# A nanobody against Modestobacter RNA pyrophosphohydrolase

A tryptophan, flanked by glycines on a strand of the target, was the landmark of this site. The target was RNA pyrophosphohydrolase from Modestobacter, possibly just one domain of it, and the binder was a nanobody (VHH). Every structure and binding outcome here was computed, and none was measured.

Target sequence: MTTIERVDRPRPVPTPQPPTGVATTVAPAVFVAVRGWGGRLLLVQRCDSGVWEMPGRRVSIGETAVEAAVRGTAERAGMPVLVTGVVGLFTDPRVLLRDADGVVCQQFAVLFRARSLGGVPRGDGRVTSRAAWVPLADLPGLVVEPYERRWIVEALAQEEAPHLG

Starting design: EVQLVESGGGLVQAGGSLRLSCVASGISPSTEILAWYRQPPGNERDWVATIFEDIIFLADSVKGRFTVSRDNAKNTLYLQMNSLEPEDTATYYCWDDDNDIWGQGTLVTVSS

Predicted structure:
């Protein structure tokens, strides 16, 4: 079985470099916008780059997208969650990722909306070094994965229709 | 409007027990994500427990000592605290996820 995860990035520059090459596959992934008290957003910090992002994972064979979202948030951030909706689809073919085998993949992301069922945020010590409830006022001071900045804006918007991209 | 009112706090000796209540109005506790948090003096609020559809989540620090229950007829959430330690001293708050509403809190002091 091939485990497809977000690829460890090269030694950091403040903004990660996108992979070069031509995508040979599409990599379905899910991300979760978890809102907590005071409107806080759950974020994780990557071990490899120090960049902050929403918890997420590739969808594994044998699970639904919602199951992947719940599992991914529990593993990356230590947080059980209840998925409550879809923020949007983010499937820009120009966004490329490199998996652990070095394969260049075209991104296919579903961003879910979720509520916390408790827990204390923590990184998994392997992919994520930290997890935290981030007050919205603190977001501008964080180095956030650049393509997720727009996704966060969509997640914070109170629009009923999901983003279709 | 939605209101949460905590009660049952007080002074108790280490090893003792106390039951906190959170009376809810304007919501049905059976359909909400409801939680207990606590704020030790001079510290941030810490998550203690959550209940959703009879599923209970507890912080590691209180597992085996605290339990959560709900009485839907009385719109009340309970926190039963046993084997209390001085480190459990805090103001305890009830929180409703959907409305982001807190109660006023109830103080628990555990003396050695």
């Amino acid at each position: 079985m091939t485990t497809i995860e977000r690829v460890d990035r090269p030694r950091p520059v403040p903004t990660p470099q996108p992979p070069t090459g031509v995508a040979t596959t599409v990599a379905p992934a899910v991300f979760v916008a978890v809102r907590g008290w005071g409107g806080r957003l759950l974020l994780v910090q990557r071990c490899d780059s120090g960049v902050w992002e929403m918890p997420g994972r590739r969808v594994s064979i044998g699970e639904t997208a919602v199951e992947a979202a719940v599992r991914g948030t529990a593993e990356r951030a230590g947080m059980p969650v209840l998925v409550t909706g879809v923020v949007g689809l983010f499937t820009d073919p120009r966004v490329l990722l490199r998996d652990a085998d070095g394969v260049v993949c075209q991104q296919f992301a579903v961003l879910f909306r979720a509520r916390s069922l408790g827990g204390v945020p923590r990184g998994d010590g392997r992919v994520t070094s930290r997890a935290a409830w981030v007050p919205l006022a603190d977001l501008p001071g964080l180095v956030v994965e650049p393509y997720e900045r727009r996704w966060i804006v969509e997640a914070l918007a109170q629009e009923e229709a999901p983003h279709l991209g | 409007e939605v209101q949460l009112v905590e009660s049952g706090g007080g002074l108790v000796q280490a090893g003792g027990s106390l039951r906190l209540s959170c009376v809810a109005s304007g919501i049905s506790p059976s359909t909400e994500i409801l939680a207990w948090y606590r704020q030790p003096p001079g510290n941030e609020r810490d998550w203690v427990a959550t209940i959703f559809e009879d599923i209970i989540f507890l912080a590691d620090s209180v597992k085996g000592r605290f339990t959560v229950s709900r009485d839907n007829a009385k719109n009340t959430l309970y926190l039963q605290m046993n084997s209390l330690e001085p480190e459990d001293t805090a103001t305890y708050y009830c929180w409703d996820d959907d409305n982001d509403i807190w109660g006023q809190g109830t103080l628990v002091t555990v003396s050695s």

Numbering runs sequentially along each chain and follows no antibody scheme. In the starting model, the target's W37 was surrounded by the binder's framework residues Y37 and W102 and its CDR3 residues W95 and D100. Binder D97 paired with target R115. The binder's I33, T50, F52 and F57 gathered around target loop residue L117, and its W47 lay against target G118 and G119.

A script chose the mutations. Each trial was built on and compared with the working design, meaning the best design up to that point.

## Trial 1: I33->L and D100->N

Introduced into the starting design, I33->L and D100->N produced a large loss in predicted binding. I33, in CDR1, had rested against target R115 and L117. D100 had lain against target W37 and hydrogen-bonded to the backbone of G38. The variant could not be placed reliably, so either the shifted branch at 33 or the lost charge at 100 could have been responsible. Neither mutation was kept.

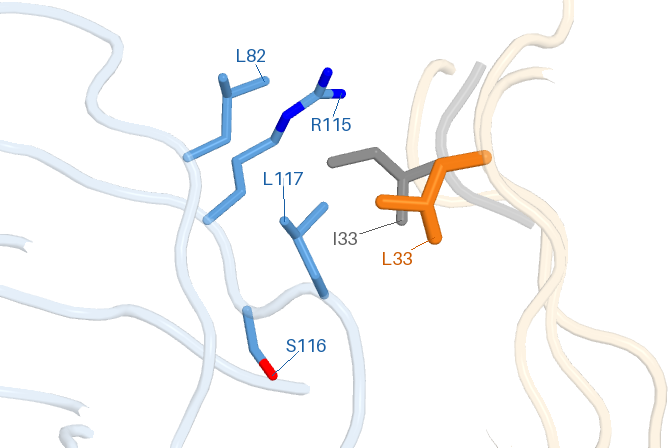
I33->L beside target L82, R115, S116 and L117, with the old side chain gray, the new one orange and target residues blue. In every panel, a dashed line is a polar contact in that particular model; a bond that most other predictions lack is treated as absent in the text.

## Trial 2: T50->Y

In the prediction, T50->Y underperformed the working design by a wide margin. T50, in CDR2, had touched target L117 and hydrogen-bonded to its backbone. Tyrosine gave no dependable binding geometry, perhaps because its ring was too large for a position so close to the target loop. T50 stayed.

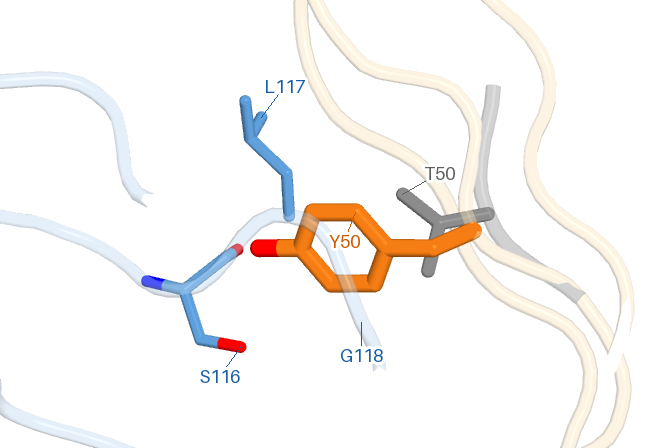
T50->Y laid onto the earlier design's pose, near target S116, L117 and G118.

## Trial 3: D98->E

Against the target, D98->E made for a better predicted binder. The mutation lengthened a CDR3 side chain by one carbon and preserved its charge. Neither residue held a consistent contact with the target, so the contacts did not explain the gain. E98 entered the working design.

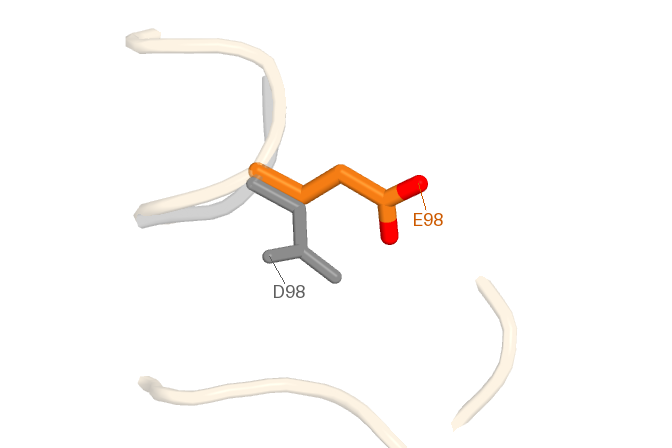
D98->E, with no target residue close enough to be drawn.

## Trial 4: D97->Q

Next to the working design, the D97->Q variant was predicted to bind much worse. D97 had lain against target R115, forming a salt bridge through its side chain and a hydrogen bond through its backbone. Glutamine can hydrogen-bond but has no negative charge to pair with arginine, which may be why no reliable complex emerged. D97 was retained.

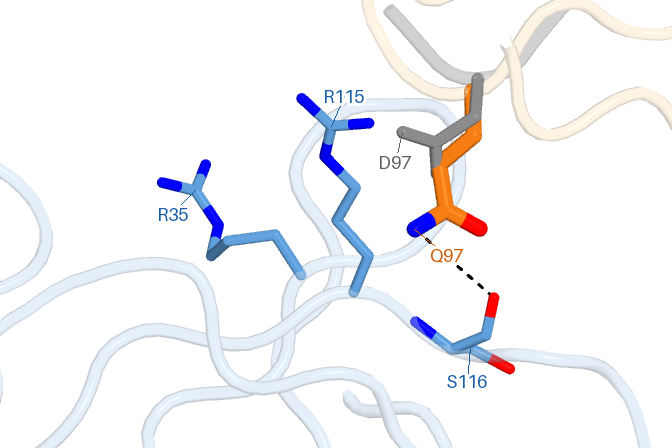
D97->Q beside target R35, R115 and S116.

## Trial 5: S28->T and F57->N

Together, S28->T and F57->N produced tighter predicted binding than the working design. Position 28, in CDR1, made no lasting target contact with either side chain. In CDR2, F57 had leaned on target P80 and L117, whereas N57 hydrogen-bonded to the L117 backbone. An amide suits the exposed peptide groups of a loop, but the gain could not be assigned to either mutation alone. Both were carried forward.

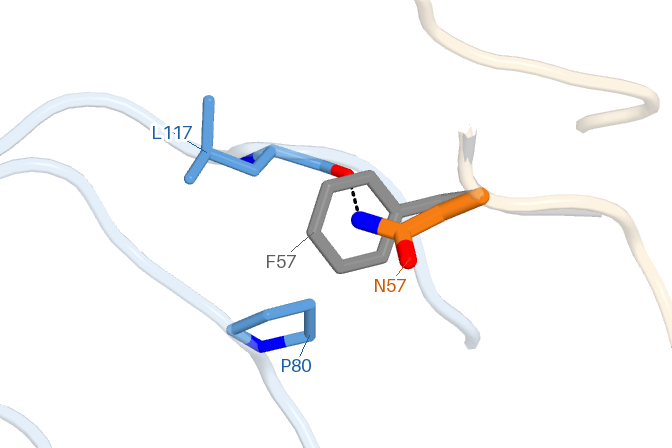
F57->N beside target P80 and L117.

## Trial 6: I33->L and D100->M

Introducing I33->L and D100->M produced a steep drop in predicted binding. The binder moved on the target, and L33 kept the contact with target R115 but lost L117. M100 only grazed target R35 and G39, giving up the aspartate's contact with W37 and hydrogen bond to G38. Both ends of the interface had changed, so the cost could not be divided between them. The pair was discarded.

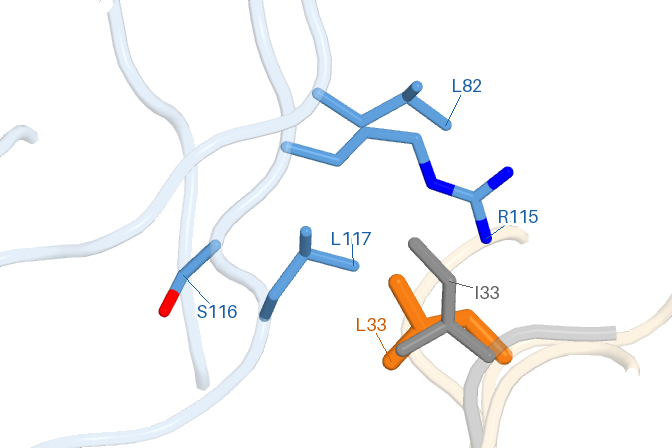
I33->L beside target L82, R115, S116 and L117.

## Trial 7: F52->Y

F52->Y outperformed the working design in the prediction. This CDR2 position lay against target L82 and L117 before and after, its aromatic ring covering a hydrophobic patch. The added hydroxyl made no identified hydrogen bond, leaving the reason for the gain unclear. Y52 joined the working design.

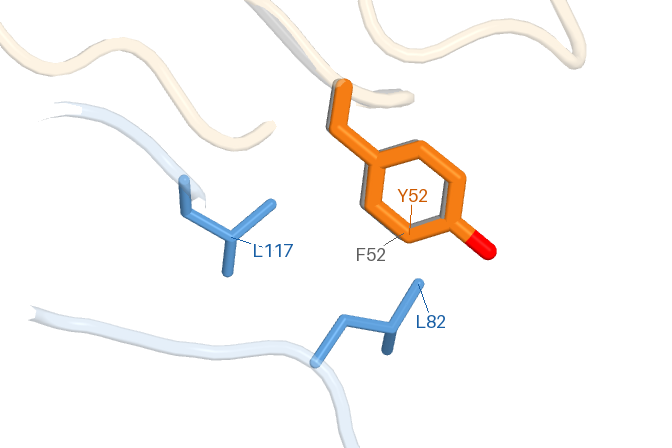
F52->Y beside target L82 and L117.

## Trial 8: Y52->D

Y52->D made for a far worse predicted binder. The ring that had covered target L82 and L117 became a short, charged side chain, and the model found no convincing placement. A carboxylate is costly to bury against leucines and offers little nonpolar surface, which probably accounted for the loss. Y52 stayed.

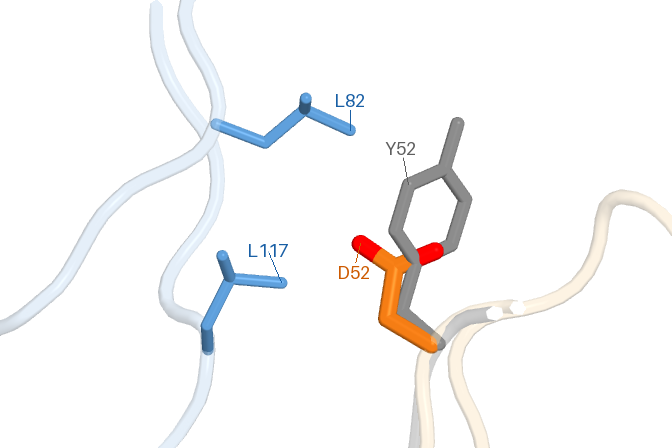
Y52->D laid onto the earlier design's pose, near target L82 and L117.

## Trial 9: T50->I

Compared with the working design, the T50->I variant was expected to bind much more weakly. By this stage T50 still touched target L117, though without its earlier hydrogen bond. Isoleucine might seem a natural partner for leucine, yet the complex could not be modelled with confidence. As with tyrosine, the extra bulk or the loss of a small polar group near the target backbone may have been the cause. The mutation was dropped.

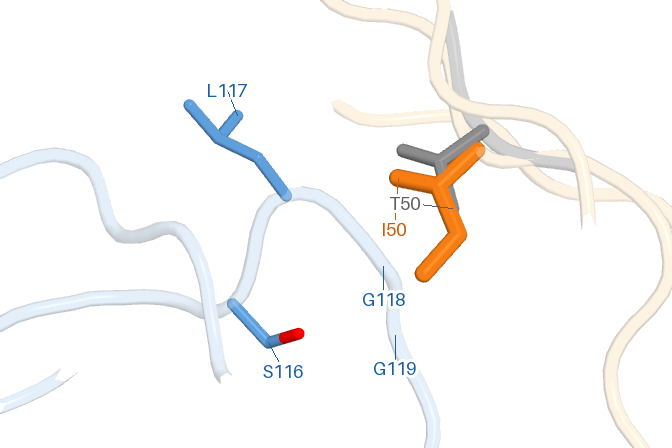
T50->I laid onto the earlier design's pose, near target S116, L117, G118 and G119.

## Trial 10: D97->R

D97->R produced looser predicted binding than the working design. The salt bridge to target R115 disappeared, and the binder adopted a different pose in which R97 paired with target E145. Reversing the charge would have set two arginines face to face, plausibly disfavoring the original arrangement. The working design kept D97.

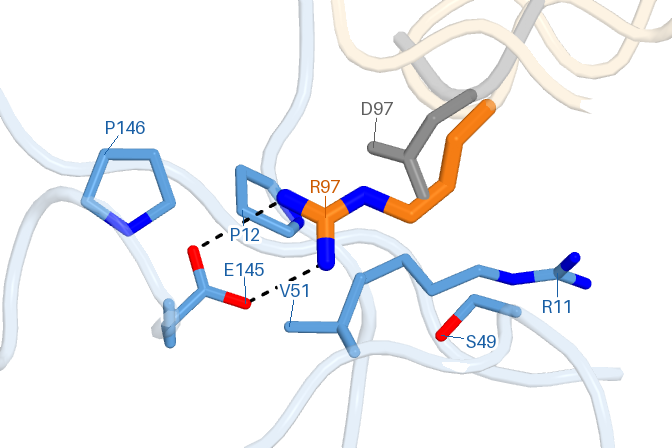
D97->R with the old binder laid onto the new pose, near target R11, P12, S49, V51, E145 and P146.

## Trial 11: T50->D and D100->L

Placed in the working design, T50->D and D100->L caused a large loss in computed binding. One put a charge where threonine had met target L117. The other removed the carboxylate beside target W37 and G38, leaving a side chain unable to hydrogen-bond. No trustworthy pose remained to show which mattered more, and neither was kept.

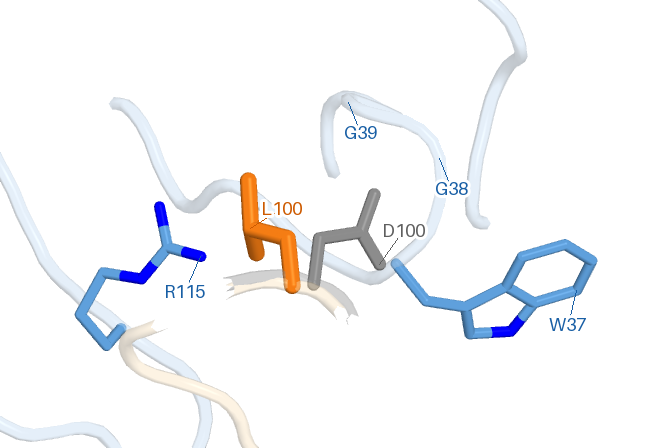
D100->L laid onto the earlier design's pose, near target W37, G38, G39 and R115.

## Trial 12: T50->I and D100->N

The combination of T50->I and D100->N fell far short of the working design in predicted binding. The original residues had contacted target L117 and the W37–G38 segment, respectively, while the variant's placement was uncertain. T50->I had already been very costly alone, so this trial said little about whether asparagine could stand in for D100. Both were discarded.

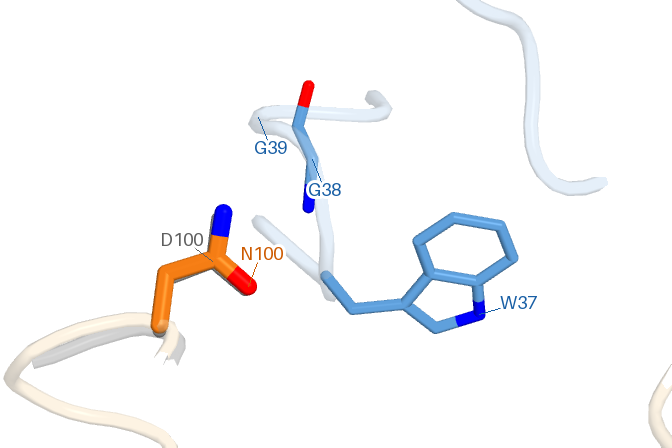
D100->N laid onto the earlier design's pose, near target W37, G38 and G39.

## Trial 13: I33->L and N57->F

I33->L with N57->F made for a much poorer predicted binder. L33 again reached target R115 but not L117. The restored F57 regained its contacts with target P80 and L117, at the expense of the backbone hydrogen bond. Earlier working designs had accommodated F57, which cast suspicion on L33, although that mutation was never tested alone. I33 and N57 remained.

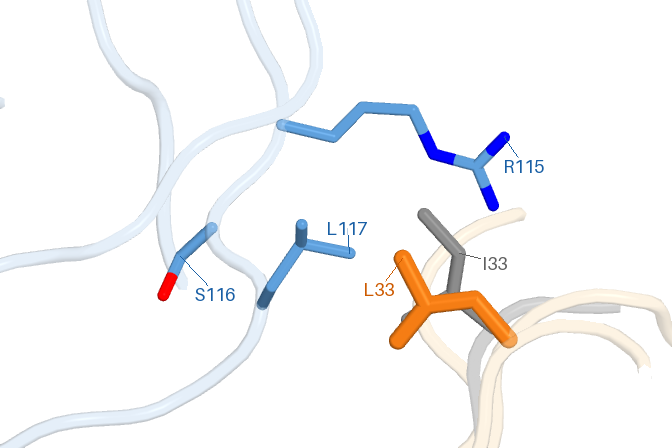
I33->L with the old binder laid onto the new pose, near target R115, S116 and L117.

## Trial 14: I55->E

Next to the working design, the I55->E variant was predicted to bind about equally well. Both side chains at this CDR2 position merely brushed target L117. Tolerance of a change from hydrophobic to charged suggested a position at the rim of the interface. With no clear gain, I55 stayed.

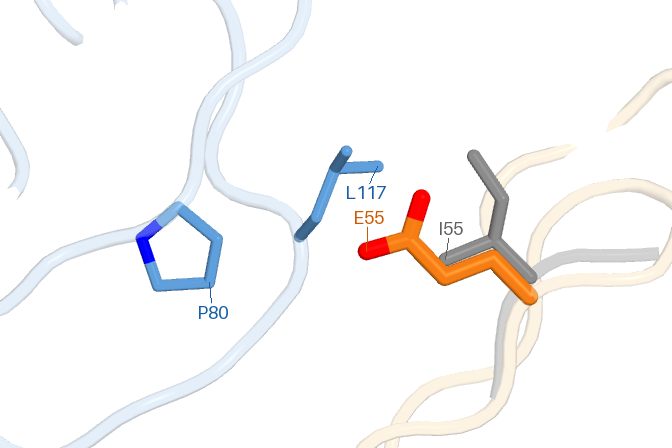
I55->E beside target P80 and L117.

## Trial 15: Y52->L

Y52->L produced much looser predicted binding than the working design. Leucine kept the contact with target L117 but lost L82, and the binder's position changed. Taken with the aspartate result, this suggested that spanning both target leucines took the reach and flat face of an aromatic ring. Y52 was retained.

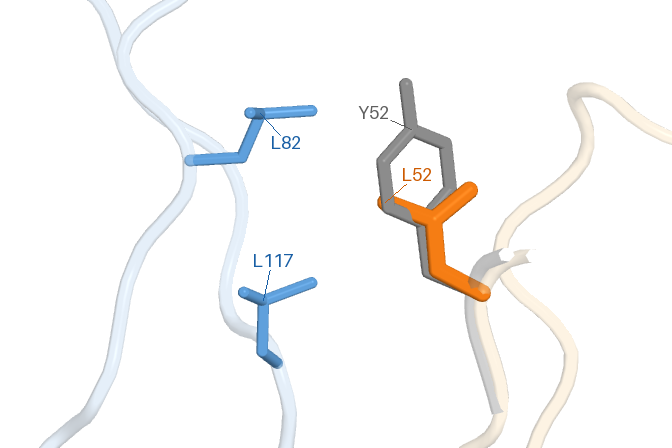
Y52->L beside target L82 and L117.

## Trial 16: I33->V and D97->S

Introduced together, I33->V and D97->S produced a large fall in predicted binding. Both original residues had contacted target R115, and I33 had also met L117. In the displaced binder, V33 lay against target R150 and V153, while S97 made a backbone hydrogen bond with target R149. Binder Y37 also lost target W37. Removing the salt bridge fitted the other losses at 97, but the shorter side chain at 33 may have contributed. Neither was kept.

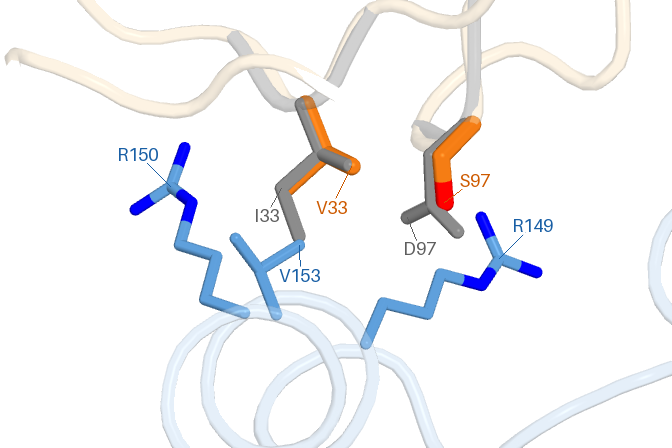
I33->V and D97->S with the old binder laid onto the new pose, near target R149, R150 and V153.

## Trial 17: D100->I

In the prediction, D100->I greatly underperformed the working design. The contact with target W37 and the hydrogen bond to G38 both vanished, and I100 found no stable partner. As a lone mutation, it showed that position 100 mattered in its own right, probably through a carboxylate suited to the target backbone. D100 stayed.

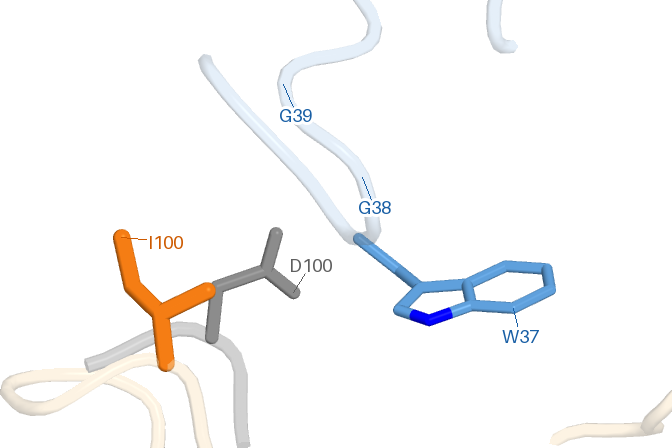
D100->I beside target W37, G38 and G39.

## The resulting design

The best design overall came from trial 7 and carried S28->T, F52->Y, F57->N and D98->E. It was predicted to bind far better than the starting design, with a confidently modelled interface.

Final sequence: EVQLVESGGGLVQAGGSLRLSCVASGITPSTEILAWYRQPPGNERDWVATIYEDIINLADSVKGRFTVSRDNAKNTLYLQMNSLEPEDTATYYCWDDENDIWGQGTLVTVSS

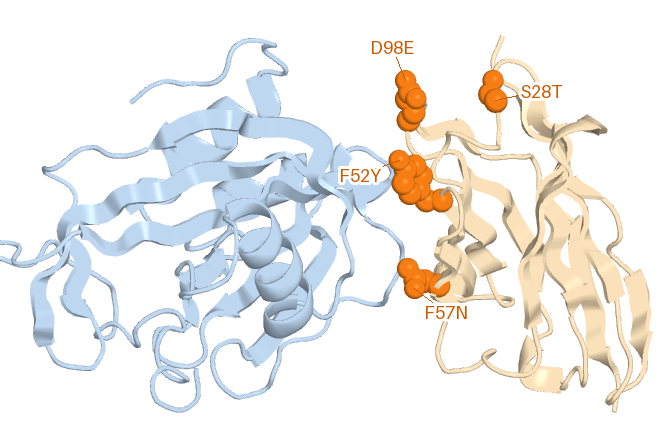
The whole final complex, with the target pale blue, the binder pale orange and side chains that differ from the start as orange spheres.

## What this target wants from a binder

Around target L117, the predictions favored an aromatic ring at binder position 52 that also reached L82, with tyrosine ahead of phenylalanine. They favored small, neutral threonine at 50 and isoleucine at 33, although the evidence for 33 came only from paired mutations. Asparagine at 57, bonded to the L117 backbone, was supported with the same caveat.

In CDR3, the predictions favored aspartate at 97 to pair with target R115, and aspartate at 100 to meet target W37 and the G38 backbone. Glutamate at 98 helped for reasons the contacts did not reveal. The binder's Y37, W95 and W102 surrounded target W37, and its W47 covered target G118 and G119, but these aromatics were never varied.

The changes to avoid, according to the predictions, were added bulk at 50, loss of the ring at 52, removal or reversal of the charge at 97, and a hydrophobic side chain at 100.